# A miniprotein at the surface of bS18 acetyltransferase

A tryptophan displays its broad aromatic ring on a strand of the bacterial [ribosomal protein bS18]-alanine N-acetyltransferase, the target of this study. Every structure and effect described here is a prediction, with no binding measurement behind it.

Target sequence: MEIRKMTEKDLDEVLEIEKVSFPSPWSRGLFERELSTPFSRSFVATRQGNPAVVAYLCFWLVDTEGHLLNLAVHPRHRGQKIGGGILGFGIDYCRREGVRLVTLEVRRSNSRALSLYRKFHFQPRGVRRRYYTDTGEDAIVMGLDLEGSGNSSKL

Starting binder, 66 residues: MDFDELFARDPEMRQKYELFMRIYLEYKNGSGSGEERRKQYRILRKLHRRFAREMLKFRPSRVVVD

Co-folded model of the target and the binder:
Amino acid sequence: MEIRKMTEKDLDEVLEIEKVSFPSPWSRGLFERELSTPFSRSFVATRQGNPAVVAYLCFWLVDTEGHLLNLAVHPRHRGQKIGGGILGFGIDYCRREGVRLVTLEVRRSNSRALSLYRKFHFQPRGVRRRYYTDTGEDAIVMGLDLEGSGNSSKL
Amino acid sequence: MDFDELFARDPEMRQKYELFMRIYLEYKNGSGSGEERRKQYRILRKLHRRFAREMLKFRPSRVVVD
């Protein structure tokens, strides 16, 4: 699996995945704005030797915090390895950028995403009631504390 | 929520975003000394934190993995 920066050339494929993945998909204009927003980071995953986009990840970096906004895997390529692979890349990217906390919201009903986030040691940090206006569903707010073990270098 | 919808509902947020973008472009296009560029970067990060913290209230995470 190869992971690289999203560009405008990817947007047709990204929008195809977006439209079948979410009831309120992001528009092309929204993705274009993310690509030009200085604190936003967007990446695509492709399989080895195949240029087709199979997943994408968008997040914001704000000082020492990262916030995951969008993570989707193409329906025909869904499996824990692809979703976990691009999520792991995003977390590692955040760590290299000096991020100390990654946060996200997730629907209480999204058991697959919750399972994935727990594998990466995200912990629940709160609940935002009726946060998802399309369904009236609560959000679980999750956080991952990145590398506070700078103790080994600080003594 | 798209930035255009947010900005229509919150003109102060639009002013914060426009200020951030102006300083960002000055930083990207500037050629000043190392100290001047560090000062610009500190201002940029401060504005970025204030702006992004407000914006995140309106951009809920979405995820589909199987």

The binder's helices lie around that tryptophan, target W60, while its tail pairs with the target's backbone as a short strand. Each candidate is made from the running best and compared with it. Mutations are always in the binder, and the partners they touch are always in the target.

## The helical face and the strand's arginine

The first candidate combines F3L, R45W and R62L. Binder F3 rests on target R33 and W60, and R45 forms a salt bridge with D63. Binder R62 pairs with E18, lies against F22, W26 and N70, and hydrogen-bonds to the backbone of S24, L69 and L71. The result is a large predicted loss, and the starting design remains the running best. No reliable pose emerges, but removing two salt bridges is a plausible cause.

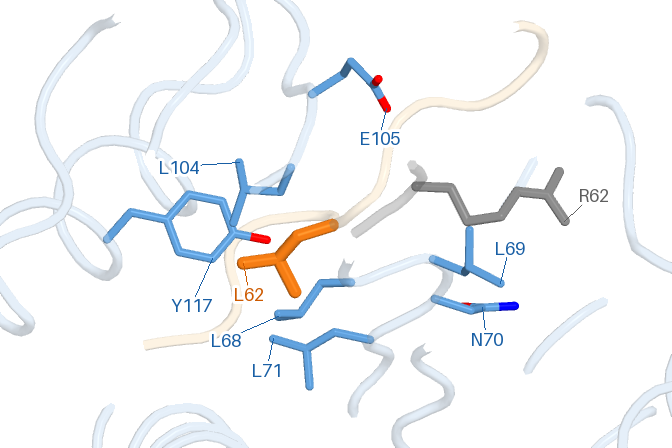
R62L, overlaid on the earlier pose near target L69, N70 and L71, with the old side chain gray, the new one orange and target residues blue. Throughout, dashed lines are the polar contacts of just the one model drawn; the discussion ignores those that don't recur across predictions.

F3H and F51Y alter rings that contact target R33 and W60, and F39, respectively. Predicted affinity falls, and the placement becomes uncertain. Both replacements add polar atoms, which may be costly to bury.

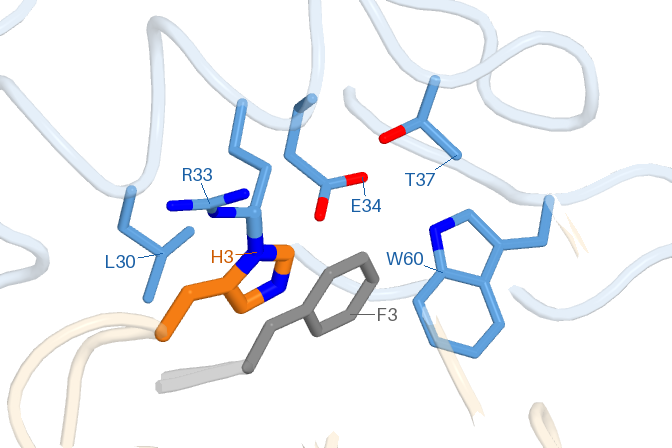
F3H beside target L30, R33 and W60.

The next candidate carries F3M, F20D, F51Y and R62F. Besides the contacts already described, it affects the packing of binder F20 on target P38 and F39. It is strongly disfavored by the calculation and yields no dependable pose. Aspartate brings charge to a nonpolar patch, while phenylalanine cannot pair with E18; either could matter.

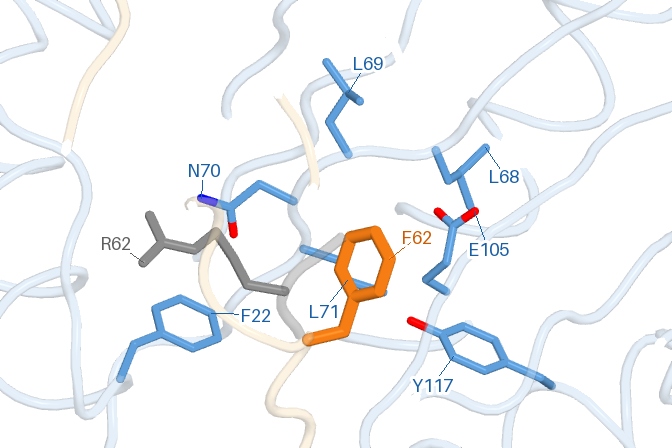
R62F among target F22, L69, N70 and L71.

## Around target W60 and H67

F20Y, R49N and L56S change residues that lie on target P38 and F39, on D63, and on W60 and H67, respectively. A predicted loss follows, with the complex poorly defined. Serine would offer the two rings much less nonpolar surface than leucine, though its share of the effect is unknown.

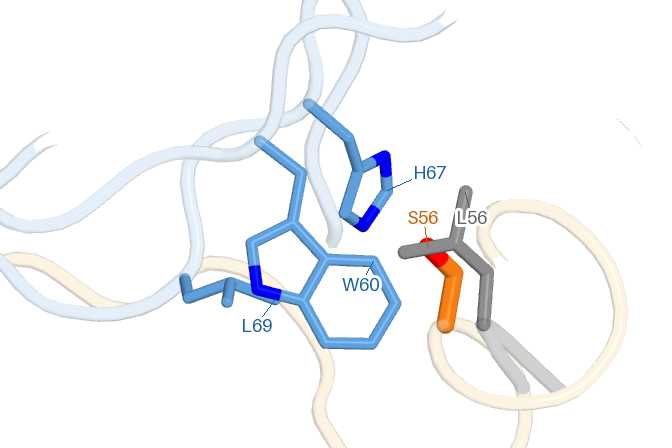
L56S, overlaid on the earlier pose, with target W60, H67 and L69.

D2K, R49Q and L56A revisit the contacts with target D63, W60 and H67 and also change binder D2, which only grazes L30 and R33. Predicted affinity falls sharply. There is no trustworthy pose to inspect, but alanine could leave a gap, and the new lysine may repel target R33.

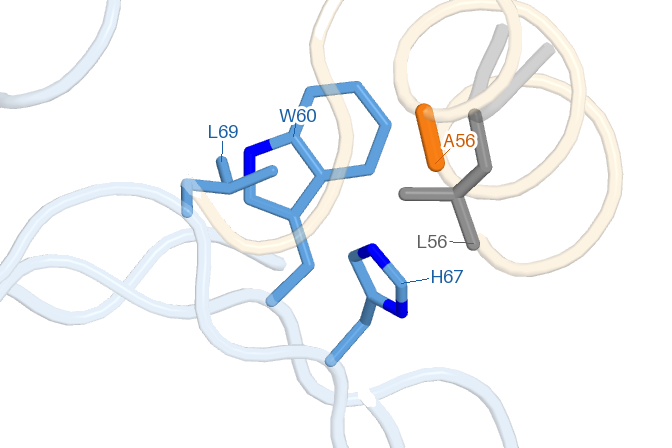
L56A on the earlier pose, facing target W60, H67 and L69.

L56M is paired with V65L, at a valine nestled among target L71, V73 and L116. The pair is disfavored by the calculation, and its placement is unresolved. Both side chains stay hydrophobic, suggesting that shape matters at one or both positions.

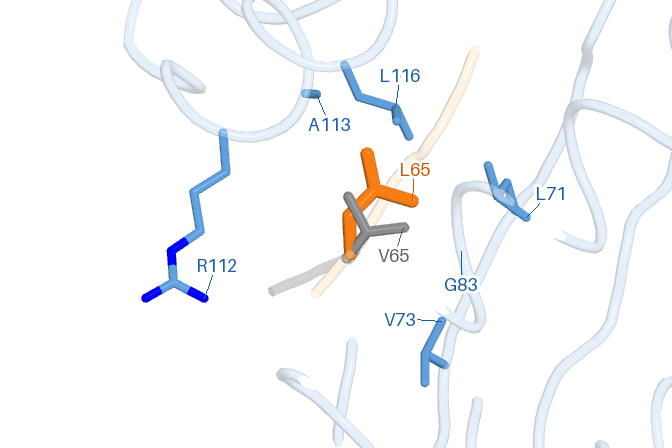
V65L near target L71, V73 and L116.

## The tail, from target E105 to the backbone pairing

Y24Q, S61D and V65E come together. Binder Y24 touches target P38, S61 hydrogen-bonds to H67, L68, E105 and Y132, and V65 occupies its hydrophobic niche. The predicted loss is large, with no credible pose. One new carboxylate would approach the acidic E105 and the other would sit among nonpolar groups, both likely penalties.

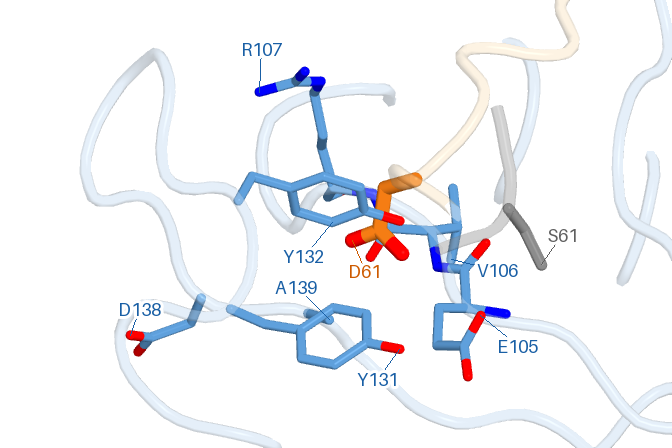
S61D, superimposed on the earlier pose, near target E105, Y131 and Y132.

F3L, R49E and R62Q replace residues that contact target W60, D63 and E18, among others. Again predicted affinity falls steeply, and the binder cannot be placed with confidence. Glutamine lacks the charge that complements E18, and glutamate may repel D63.

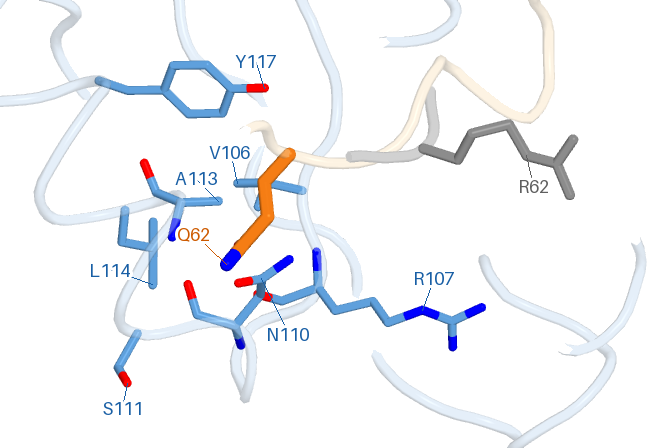
R62Q, overlaid on the earlier pose, with target R107, N110 and Y117.

V63A and V64K modify the strand itself. Binder V63 packs against target L71, A113 and Y117, and V64 against S21, F22 and R78. This candidate brings a predicted gain and becomes the running best.

Binder A63 gives up the side-chain packing but retains a backbone bond to target N110. K64 keeps the valine's contacts, including backbone pairing with L71 and V73, despite the nearby positive charge of R78. Binder S61 now also touches L69, and V65 touches R112. The tail may seat more comfortably, although neither mutation can be credited alone.

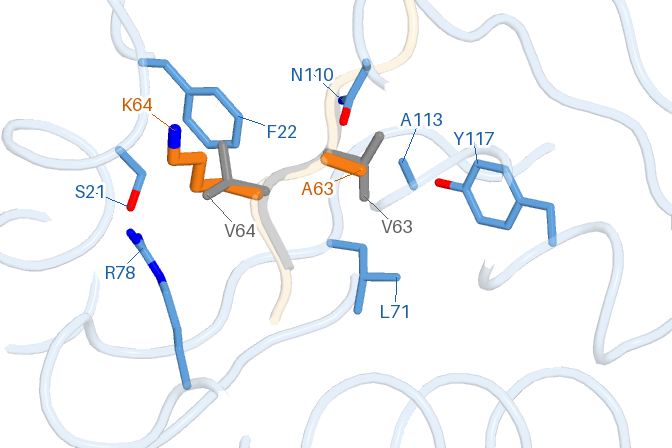
V63A and V64K among target S21, F22, L71, R78, N110 and Y117.

From this new base come Y24F, R62L and A63R, at residues that touch target P38, E18 and the adjoining rings, and N110, respectively. The calculation strongly disfavors them and settles on no clear pose. The salt bridge is forfeited, and an arginine one position along may be too bulky.

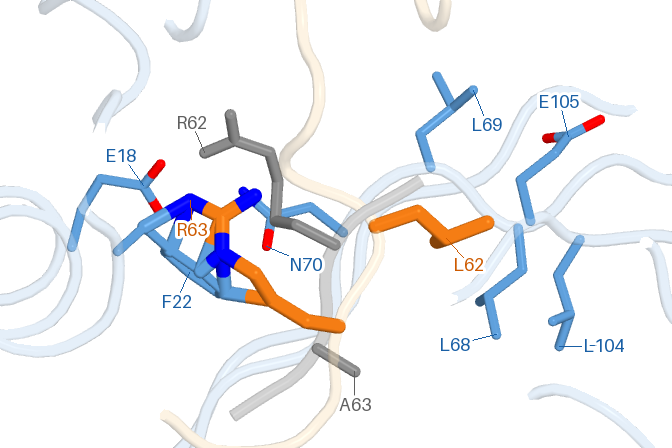
R62L and A63R with target E18, F22, L69 and N70.

M21F changes a methionine lying on target P38, while R62D reverses the charge facing E18. The outcome is a large predicted loss. With the geometry uncertain, repulsion between the two acids is a reasonable but unconfirmed explanation.

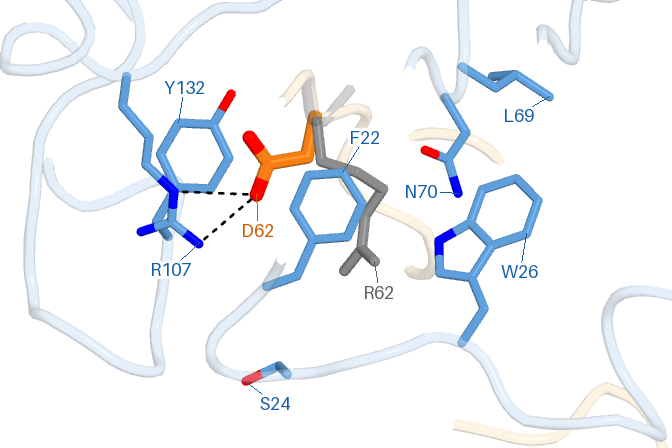
R62D near target F22, S24, W26 and N70.

## The third helix and the turn into the tail

D2S and L56F alter a marginal contact near target L30 and R33 and a leucine that packs on W60 and H67 while its backbone bonds to Y131. Predicted affinity drops substantially, and no convincing pose remains. Together with the earlier replacements, this suggests that the space suits leucine's particular shape, though the position never changes alone.

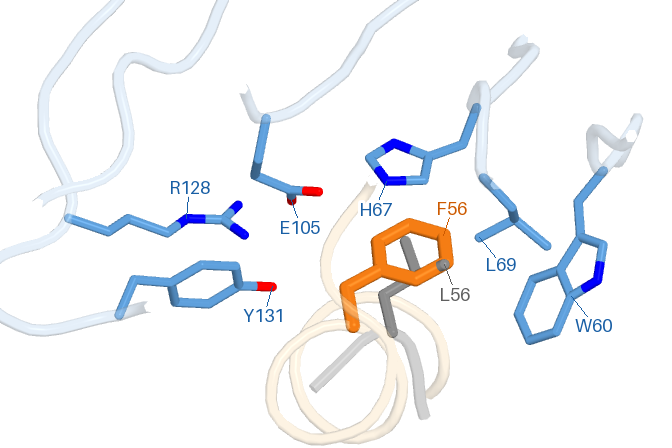
L56F beside target W60, H67 and Y131.

H48R and S61R replace a histidine that now touches only target V62 and the serine bonded to L68, E105 and Y132. Predicted affinity is essentially unchanged, so the running best stands. Binder R48 adds packing on F39 and a salt bridge to D63. R61 reaches T103 and L104 but loses the hydrogen bonds to L68 and E105. These exchanges may simply cancel.

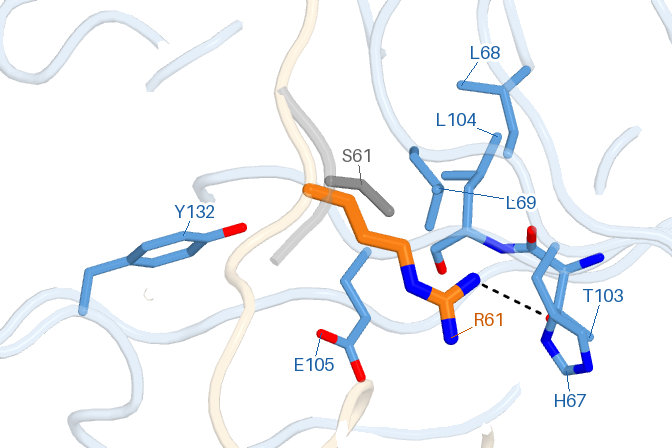
S61R among target L69, T103, L104 and E105.

Another candidate joins D4S, R53N, P60A and S61E. Binder D4 pairs with target R33, R53 has no consistent partner, P60 rests on Y131 and Y132, and S61 bonds to E105. A large predicted loss results, without a reliable structure. An acid beside E105 is again suspect, as are the missing salt bridge and proline ring.

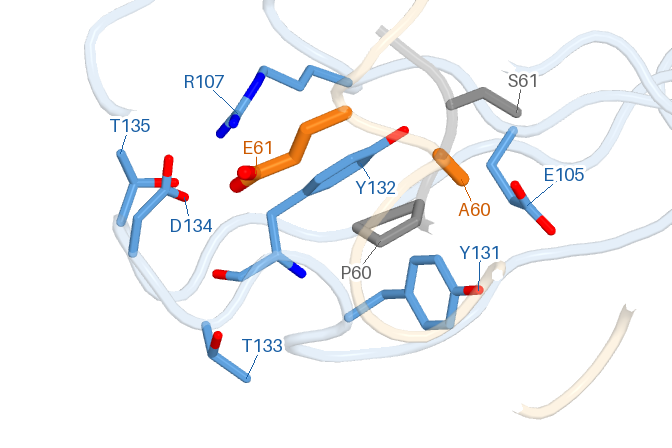
P60A and S61E, overlaid on the earlier pose, with target E105, Y131 and Y132.

H48F and R62V act on the contact with target V62 and on the network around E18. The combination is disfavored by the calculation. Binder F48 adds contact with W60, and V62 of the binder keeps its backbone pairing and its packing on F22 and N70. However, the links to E18, S24 and W26 disappear, suggesting that backbone pairing cannot make up for the arginine's reach and charge.

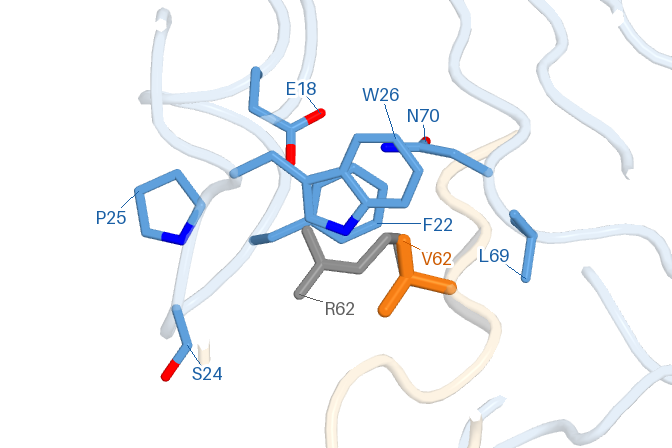
R62V with target E18, F22, S24, W26 and N70.

## Both flanks of the site

H48N, R59Y and D66G span the interface. Binder H48 touches target V62; R59 lies on W26, L30 and W60 and pairs with E34; and D66 hydrogen-bonds to G79 and R112. Predicted affinity rises, and all three mutations enter the running best.

Binder N48 touches F39 and bonds to the backbone of target L61. Y59 retains L30 and W60 without the salt bridge, while G66 makes only glancing contact. The tyrosine ring may suit this nonpolar surface, but the contacts do not fully explain the gain.

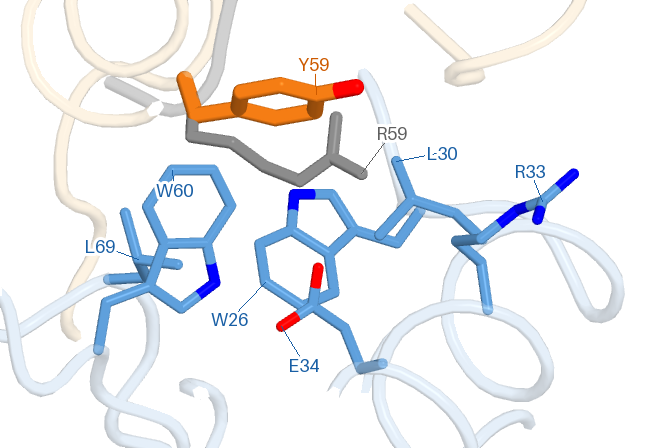
R59Y among target W26, L30, E34 and W60.

F3L, F20Y, A63G and G66N affect packing on target R33 and W60, packing on P38 and F39, the backbone bond to N110, and the loosely held terminus, respectively. They are heavily disfavored by the calculation, leaving the pose in doubt. Glycine may make the strand too flexible, and leucine may cover W60 less well than a ring.

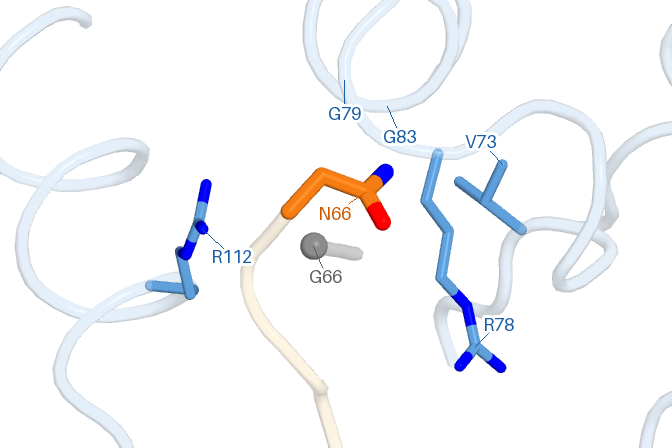
G66N on the earlier pose, near target R78, G79 and R112.

F20Y, R45K, A52V and S61T are then applied to the same running best. Binder F20 contacts target P38 and F39, R45 pairs with D63, A52 touches W60 and V62, and S61 bonds to L68, E105 and Y132. The predicted gain is large, and all four are carried forward.

Binder T61 preserves serine's hydrogen bonds and adds packing on L68 and L104. Binder V52 contacts F39 and W60, Y20 keeps its predecessor's partners, and K45 has no steady contact. Slightly greater bulk at positions 52 and 61 plausibly fills spare room, although no mutation is isolated. F20Y also occurs in two disfavored candidates, so its own effect is unclear.

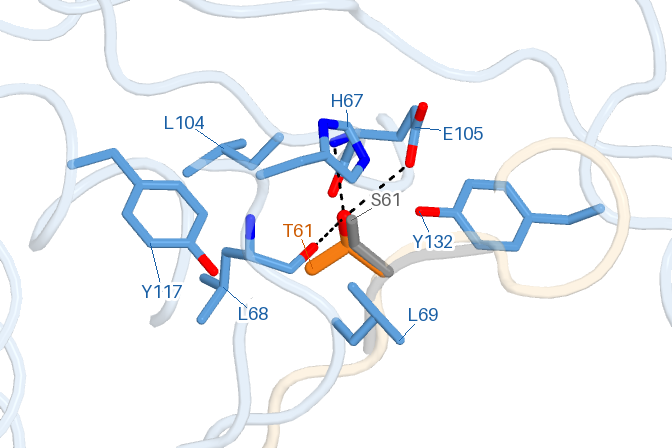
S61T among target L68, L69, L104 and E105.

## The interface as a whole

This candidate is the overall best, with a confidently modelled interface and a large predicted gain over the start. It carries F20Y, R45K, H48N, A52V, R59Y, S61T, V63A, V64K and D66G.

Final binder: MDFDELFARDPEMRQKYELYMRIYLEYKNGSGSGEERRKQYRILKKLNRRFVREMLKFYPTRAKVG

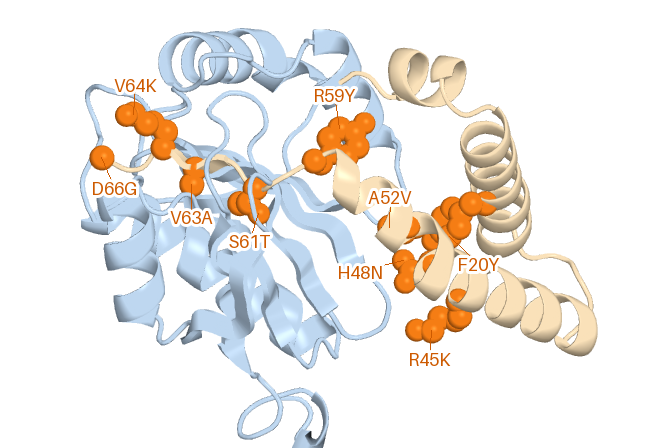
The final complex, with the target pale blue, the binder pale orange and side chains that differ from the start as orange spheres.

Because mutations always come in groups, preferences at single positions are inferences. In the binder's tail, the predictions favor proline at 60 against target Y131 and Y132, a small hydroxyl side chain at 61 beside E105, and arginine at 62 reaching E18. Alanine at 63, lysine at 64 and valine at 65 complete the tail, with the backbones of 62 and 64 paired to the target's.

Around target W60, they favor close nonpolar packing from binder F3, V52, M55, L56 and Y59. Binder Y20, M21 and Y24 cover target P38, while N48 bonds to the target's backbone and D4 and R49 pair with R33 and D63. The predictions argue against replacing binder R62, L56 or F3, placing acids at 20, 61 or 65, or putting glycine or arginine at 63.